Researcher: The target is a Rhodococcus protein of the HicB family toxin-antitoxin system.

Target sequence: MSTTYTVSVTRDGEWWMVAVPELDALTQARRLGDVDTAARELVALETGTALDEVSIDVHVELTAGDGDLTARVADLRARRERIEVEEAKVRDDTATFARELAAARVPVRDIATLLGVTFHRVSRLVNT

Starting minibinder sequence: MTKEELRKKLRALILKLNGKGPEDEESKREILDAMLSFPDREEALDIFREVQDDVFEELKASGDPKVKKKLKSLNKNLFKIADAFKAN

Structure prediction before any mutation:
Amino acid sequence: MSTTYTVSVTRDGEWWMVAVPELDALTQARRLGDVDTAARELVALETGTALDEVSIDVHVELTAGDGDLTARVADLRARRERIEVEEAKVRDDTATFARELAAARVPVRDIATLLGVTFHRVSRLVNT
Amino acid sequence: MTKEELRKKLRALILKLNGKGPEDEESKREILDAMLSFPDREEALDIFREVQDDVFEELKASGDPKVKKKLKSLNKNLFKIADAFKAN
């Protein structure tokens, strides 16, 4: 059984402060992209475990003015993911409909008009 | 005092603290005083954290367990100095 350490990340000036409260340990990183590595190295140092055996759960706390930026970031990321899923569905449905229309002998040019995509894309979809 | 002069001074003082040990209050006060002497408080803190990070990485690269134990104490003291600076 491995222990998963909670990592609390906050912004202070030009630095990300990286805390592991369970170990009473603190480090820092200049860039957010370095936080995961810095946290893992801190835990390895504090516990004497191998770096590749470290398990962490990182929580970034963002505040500015009177707003909760963490929740807003999470909402935006969730909304973007939903858009990506819907875009994939539309791509799949477009390919399916293009092939059905071609089987019904609708010309490629007219399929493109119906589906709102280029006839080059329709041609690729129906000839594969 | 220039940013480069502060950086060099802080590096020398941090290494002095590391050599003297975690209970050397004179070294801790010298670091705090150096930071307080710099006109731009935000810039002084940024320089301090840069030097702290540089020294941390240098000492960590040694791989010596005795150095690693001393490094933990050094960093805890340096973060406390930064807190004291911000409180001033």

Modeller: Every structure and outcome here comes from computational prediction, with nothing measured in an assay.

Researcher: What does K to R at position 60 of the binder do? The lysine forms a salt bridge with target E41.

Modeller: The mutant performs about like the starting sequence, which stays as the parent sequence. Arginine makes the same bridge, so the two positive side chains seem interchangeable.

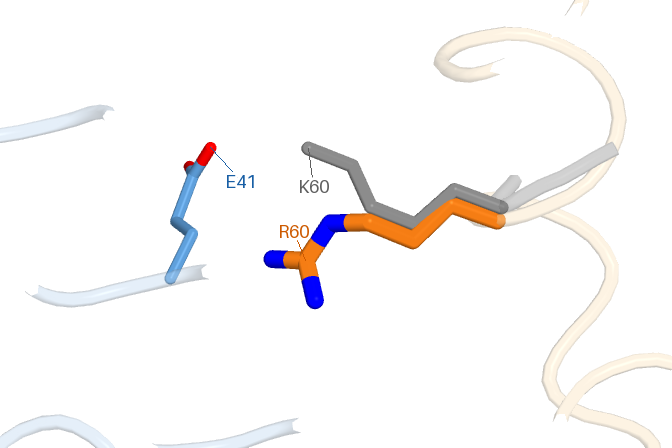
K to R at position 60 beside target E41, with the old side chain gray, the new one orange and the target blue. The close-ups each come from a single predicted structure, whose polar contacts are dashed; the text counts only contacts that most of the models share.

Researcher: Binder R49, in helix 3, pairs with target D12, lies against W15, M17 and Q28, and hydrogen-bonds to Q28. What about R to A at position 49?

Modeller: The modelled interaction gets far weaker, and no reliable bound arrangement emerges. Alanine presumably lacks both the reach and the charge for those contacts.

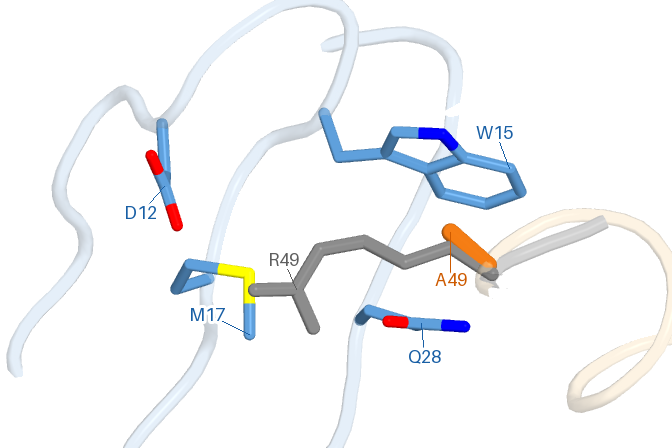
R to A at position 49, overlaid on the parent's pose, with target D12, W15, M17 and Q28.

Researcher: And D to T at position 53, where the aspartate rests against target W15?

Modeller: This mutant outperforms in silico and becomes the parent sequence. Threonine keeps the W15 contact and adds a hydrogen bond to target Q28. Its methyl and hydroxyl groups probably suit this partly aromatic, partly polar strand surface.

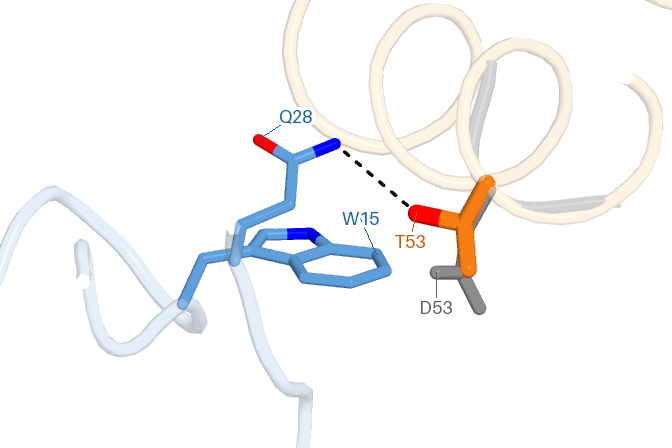
D to T at position 53, with target W15 and Q28.

Researcher: How does R to M at position 49 fare, replacing the partner of target D12?

Modeller: It underperforms by a wide margin in silico, and the binder cannot be placed with confidence. Methionine is long and flexible but neutral, suggesting that reach alone is insufficient.

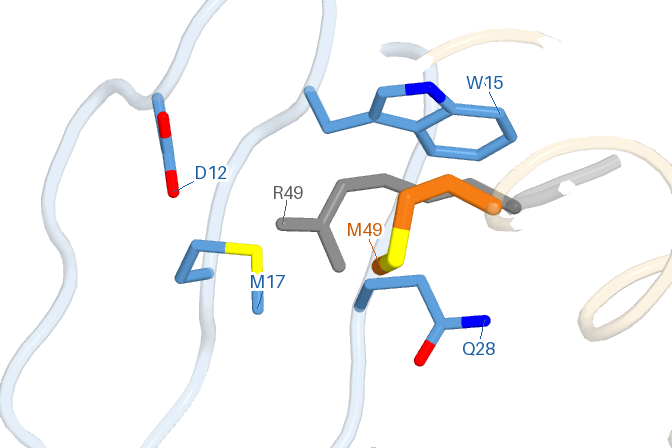
R to M at position 49, with target D12, W15, M17 and Q28.

Researcher: And R to L at position 49, replacing that same arginine?

Modeller: Again the modelled interaction is much weaker, with an uncertain pose. Leucine's hydrophobic side chain can form neither a salt bridge nor a hydrogen bond, which may be why.

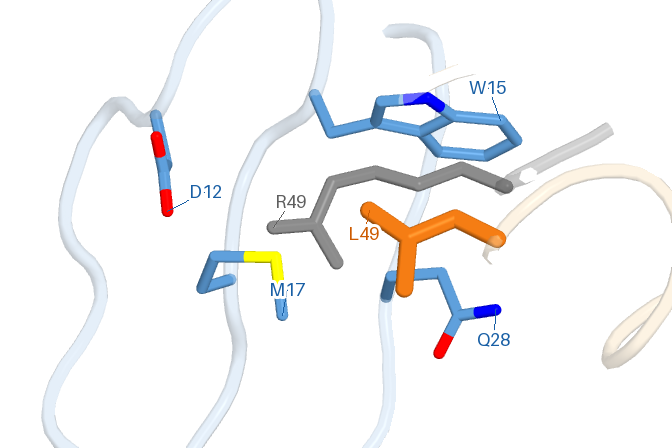
R to L at position 49, with target D12, W15, M17 and Q28.

Researcher: Binder G19, in helix 1, has no lasting target contact. What follows from G to E at position 19?

Modeller: The prediction hardly moves, so glycine stays. Glutamate finds no steady partner on the target either.

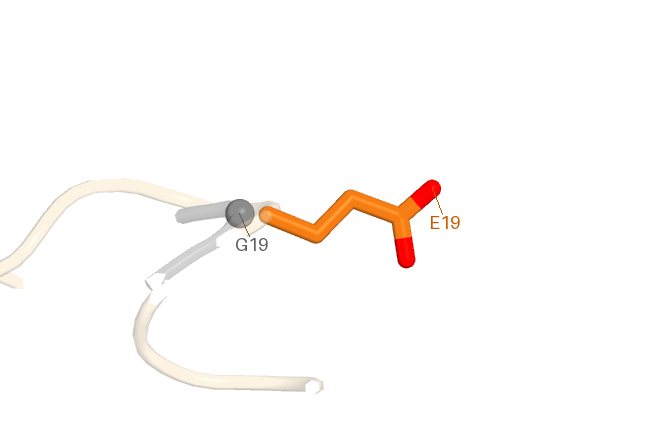
G to E at position 19, with no target residue near enough to draw.

Researcher: Take two changes together in helix 4: K to E at position 66 and F to R at position 79. K66 has no steady target contact, while F79 lies against target M17, L26, T27 and Q28.

Modeller: The modelled interaction gets stronger, and both changes enter the parent sequence. Binder R79 touches target L26, forms a salt bridge with D24 and hydrogen-bonds to its backbone, while binder E66 stays unengaged. Elsewhere, binder L71 and K72 gain packing against target L45, and binder N75 bonds to the backbone of target L26. The binder also gives up R49's additional hydrogen bond to Q28, T53's contact with W15 and K72's bridge to E46. The new pairing with D24 is a plausible cause, but neither change is tested alone.

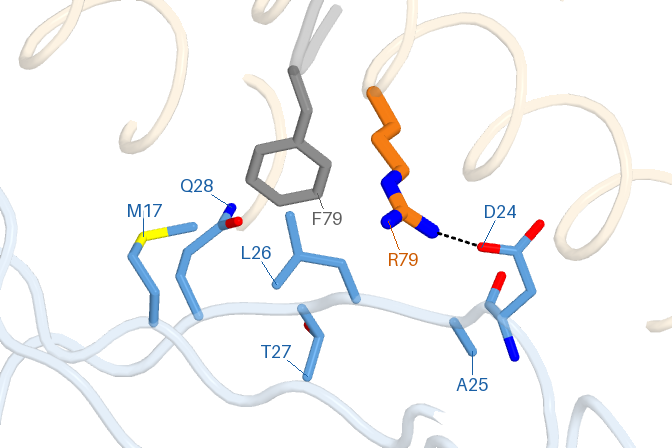
F to R at position 79, with target M17, D24, A25, L26, T27 and Q28.

Researcher: What about R to F at position 49? The arginine still pairs with target D12, touches W15, M17 and Q28, and has a backbone hydrogen bond with Q28.

Modeller: In silico, it heavily underperforms the parent sequence. The ring retains the packing but loses the salt bridge and hydrogen bond, while binder R79 gains packing against target D24. Covering this surface apparently cannot replace arginine's polar contacts.

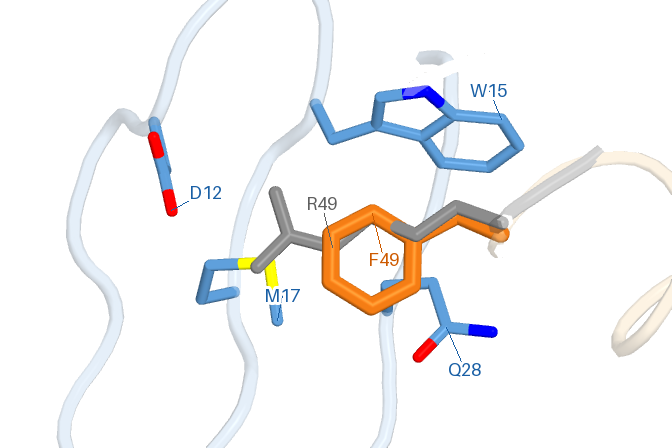
R to F at position 49, with target D12, W15, M17 and Q28.

Researcher: And R to V at position 49, starting from those same contacts?

Modeller: The result is a far weaker modelled interaction, without a dependable pose. Short, neutral valine probably suffers from the same inability to pair with target D12.

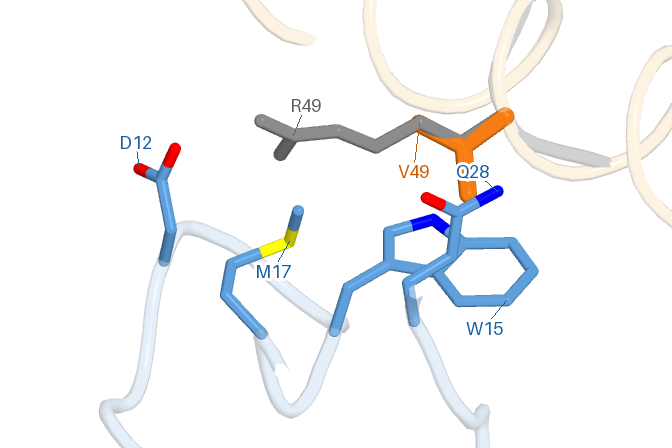
R to V at position 49, overlaid on the parent's pose, with target D12, W15, M17 and Q28.

Researcher: Consider K to S at position 72 with K to G at position 76. K72 lies against target L45 and E46 and bonds to the E46 backbone, while binder K76 forms a salt bridge with that glutamate.

Modeller: The pair underperforms in silico. Serine still hydrogen-bonds to E46, but the packing from position 72 is gone and glycine makes no steady contact. Lost positive charge or glycine's tendency to loosen helices could contribute; the two changes cannot be separated.

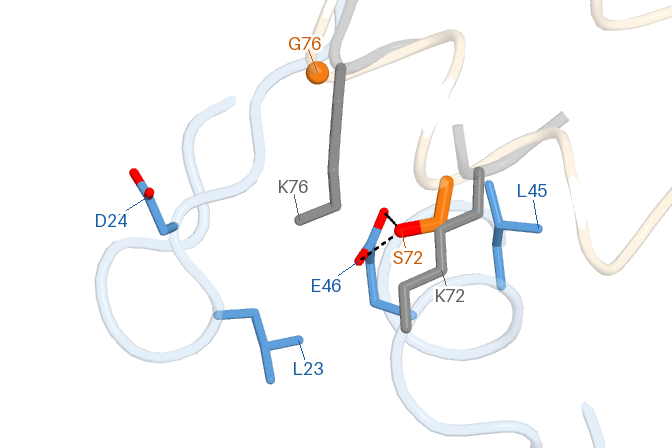
K to S at position 72 and K to G at position 76, with target L23, D24, L45 and E46.

Researcher: What does K to R at position 72 do at that same patch?

Modeller: It comes out roughly level, so the parent sequence keeps lysine. Arginine still rests on target L45 and E46 and forms a salt bridge with E46. Either long, positive side chain seems to serve.

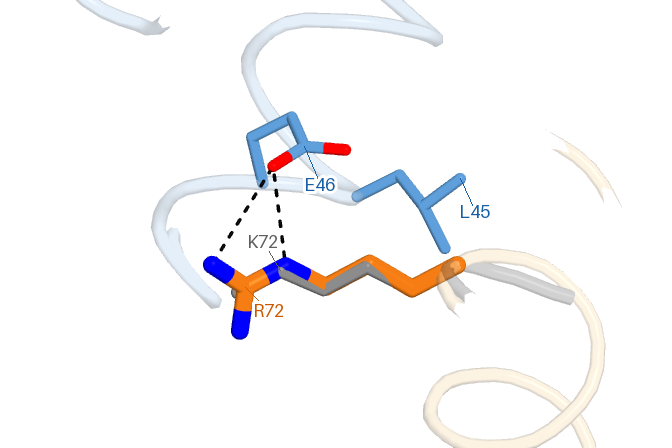
K to R at position 72, with target L45 and E46.

Researcher: How about D to T at position 46 with R to F at position 79? D46 hydrogen-bonds to target W15 and pairs with R30, while binder R79 engages target D24 and L26.

Modeller: The modelled interaction weakens sharply. Threonine only grazes W15 and loses the R30 bridge. Phenylalanine returns to target M17, L26, T27 and Q28 but gives up D24. Binder R49 regains a hydrogen bond to Q28, and binder L71 leaves target L45. Losing both charge pairs probably matters, though each change's share is unknown.

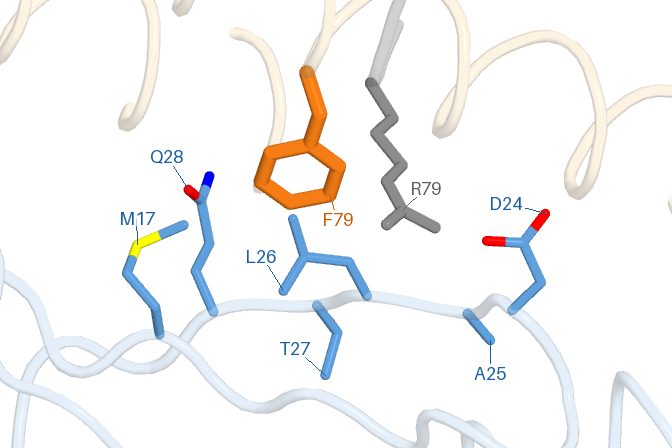
R to F at position 79, with target M17, D24, A25, L26, T27 and Q28.

Researcher: And K to F at position 72, replacing the lysine that meets target L45 and E46?

Modeller: That mutant greatly underperforms in silico. The ring touches both residues but loses the hydrogen bond to the E46 backbone. Since arginine is tolerated, this acidic spot likely favors a positive hydrogen-bond donor.

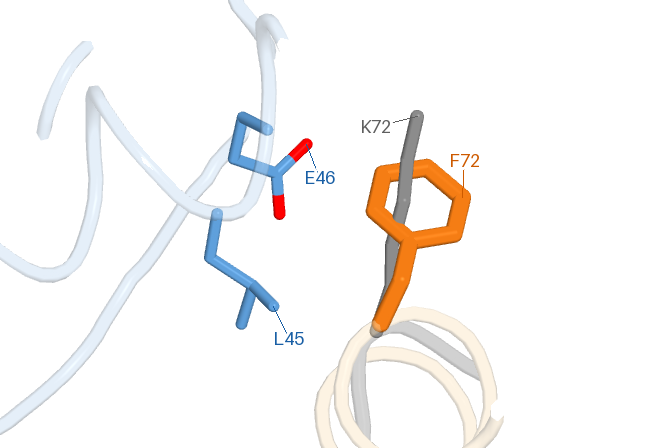
K to F at position 72, with target L45 and E46.

Researcher: Binder D83 has no persistent target contact. What comes of D to M at position 83?

Modeller: The modelled interaction is essentially unchanged, and aspartate stays. Methionine does not engage the target steadily either.

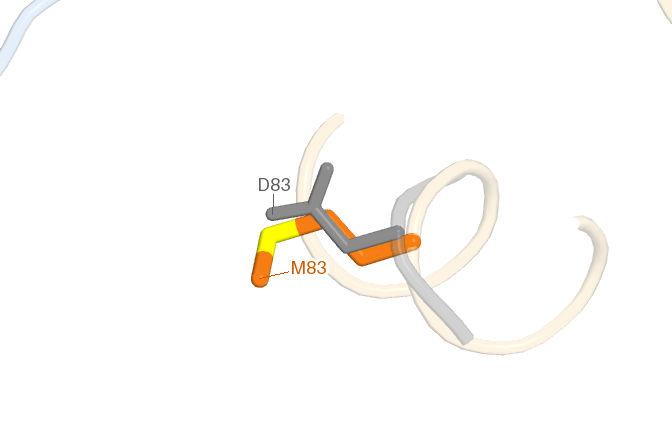
D to M at position 83, with no target residue near enough to draw.

Researcher: What about E to R at position 57 with N to F at position 75? E57 sits near the similarly charged target E41, and binder N75 bonds to the backbone of target L26.

Modeller: Together they make the modelled interaction much weaker. Arginine removes the like-charge pairing but finds no steady partner. Phenylalanine trades the hydrogen bond for contact with target T27 and L42. That trade may be costly, but neither change is isolated.

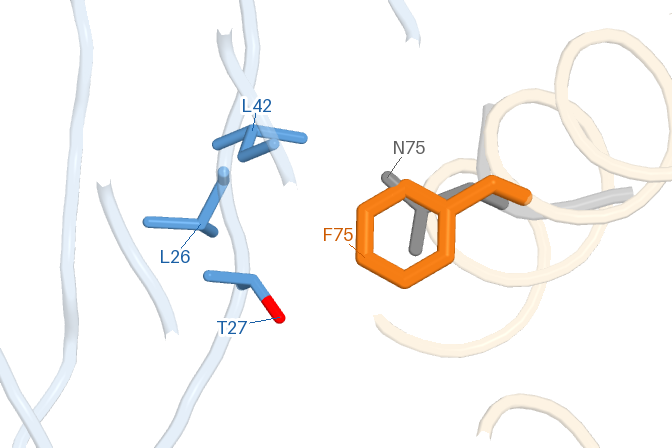
N to F at position 75, with target L26, T27 and L42.

Researcher: And R to P at position 79, where arginine holds target D24 and touches L26?

Modeller: Proline underperforms in silico. It keeps the L26 contact but loses D24, and binder K72 and N75 lose their bonds to the target backbone. Proline may distort helix 4 as well as removing the charge.

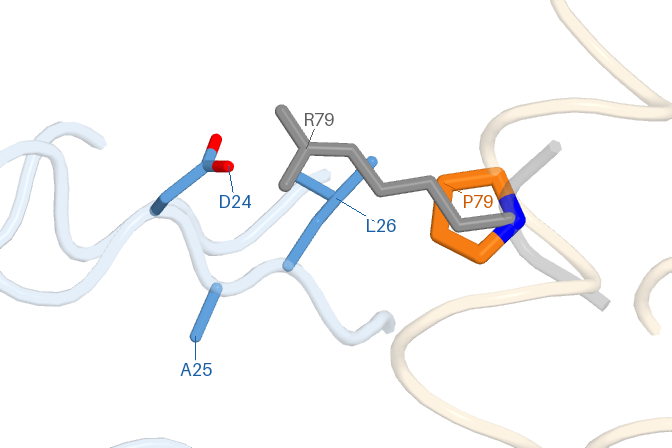
R to P at position 79, with target D24, A25 and L26.

Researcher: What happens with K to F at position 60, replacing the lysine paired with target E41?

Modeller: The modelled interaction strengthens, and this mutant becomes the parent sequence. The ring settles against target E41 and L51. Binder F56 gains contact with target E41 and L45, and binder T53 with target W15, although binder R49 loses its backbone hydrogen bond with Q28. As arginine makes little difference here, broader packing seems worth more than the salt bridge.

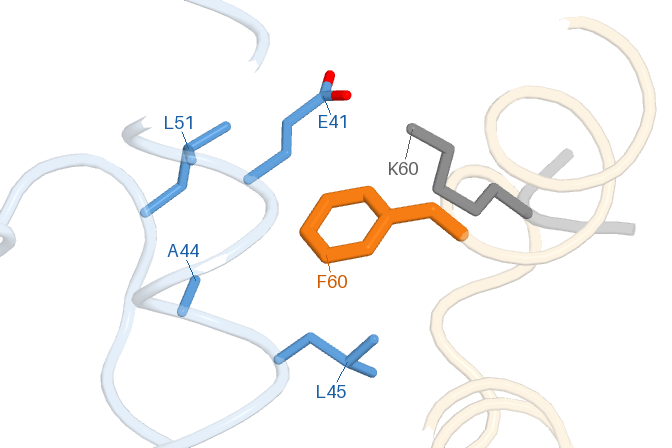
K to F at position 60, with target E41, A44, L45 and L51.

Researcher: Which design is best overall?

Modeller: The one combining D to T at position 53, K to F at position 60, K to E at position 66 and F to R at position 79. It far outperforms the start in silico, with a confidently predicted interface.

Final sequence: MTKEELRKKLRALILKLNGKGPEDEESKREILDAMLSFPDREEALDIFREVQTDVFEELFASGDPEVKKKLKSLNKNLRKIADAFKAN

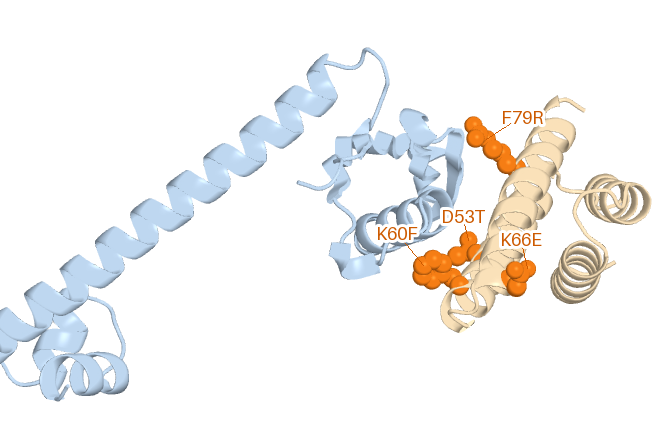
The whole final complex, with the target pale blue, the binder pale orange and side chains that differ from the start as orange spheres.

Researcher: What does this target want from a binder?

Modeller: On binder helix 3, the predictions strongly favor arginine at 49, probably because it pairs with target D12 while covering W15, M17 and Q28. They also favor small, polar threonine at 53 against target W15 and Q28, and an aromatic ring at 60 against target E41 and L51.

On helix 4, they favor lysine or arginine at 72, facing target L45 and E46, and arginine at 79, facing target D24. Paired changes suggest, less firmly, keeping acidic D46 for target R30, polar N75 for the backbone of target L26, and positive K76 for target E46.

The predictions argue against nonpolar replacements at binder position 49, phenylalanine at 72 and proline at 79. The changes at 19 and 83, which make no steady target contact, offer no clear predicted gain.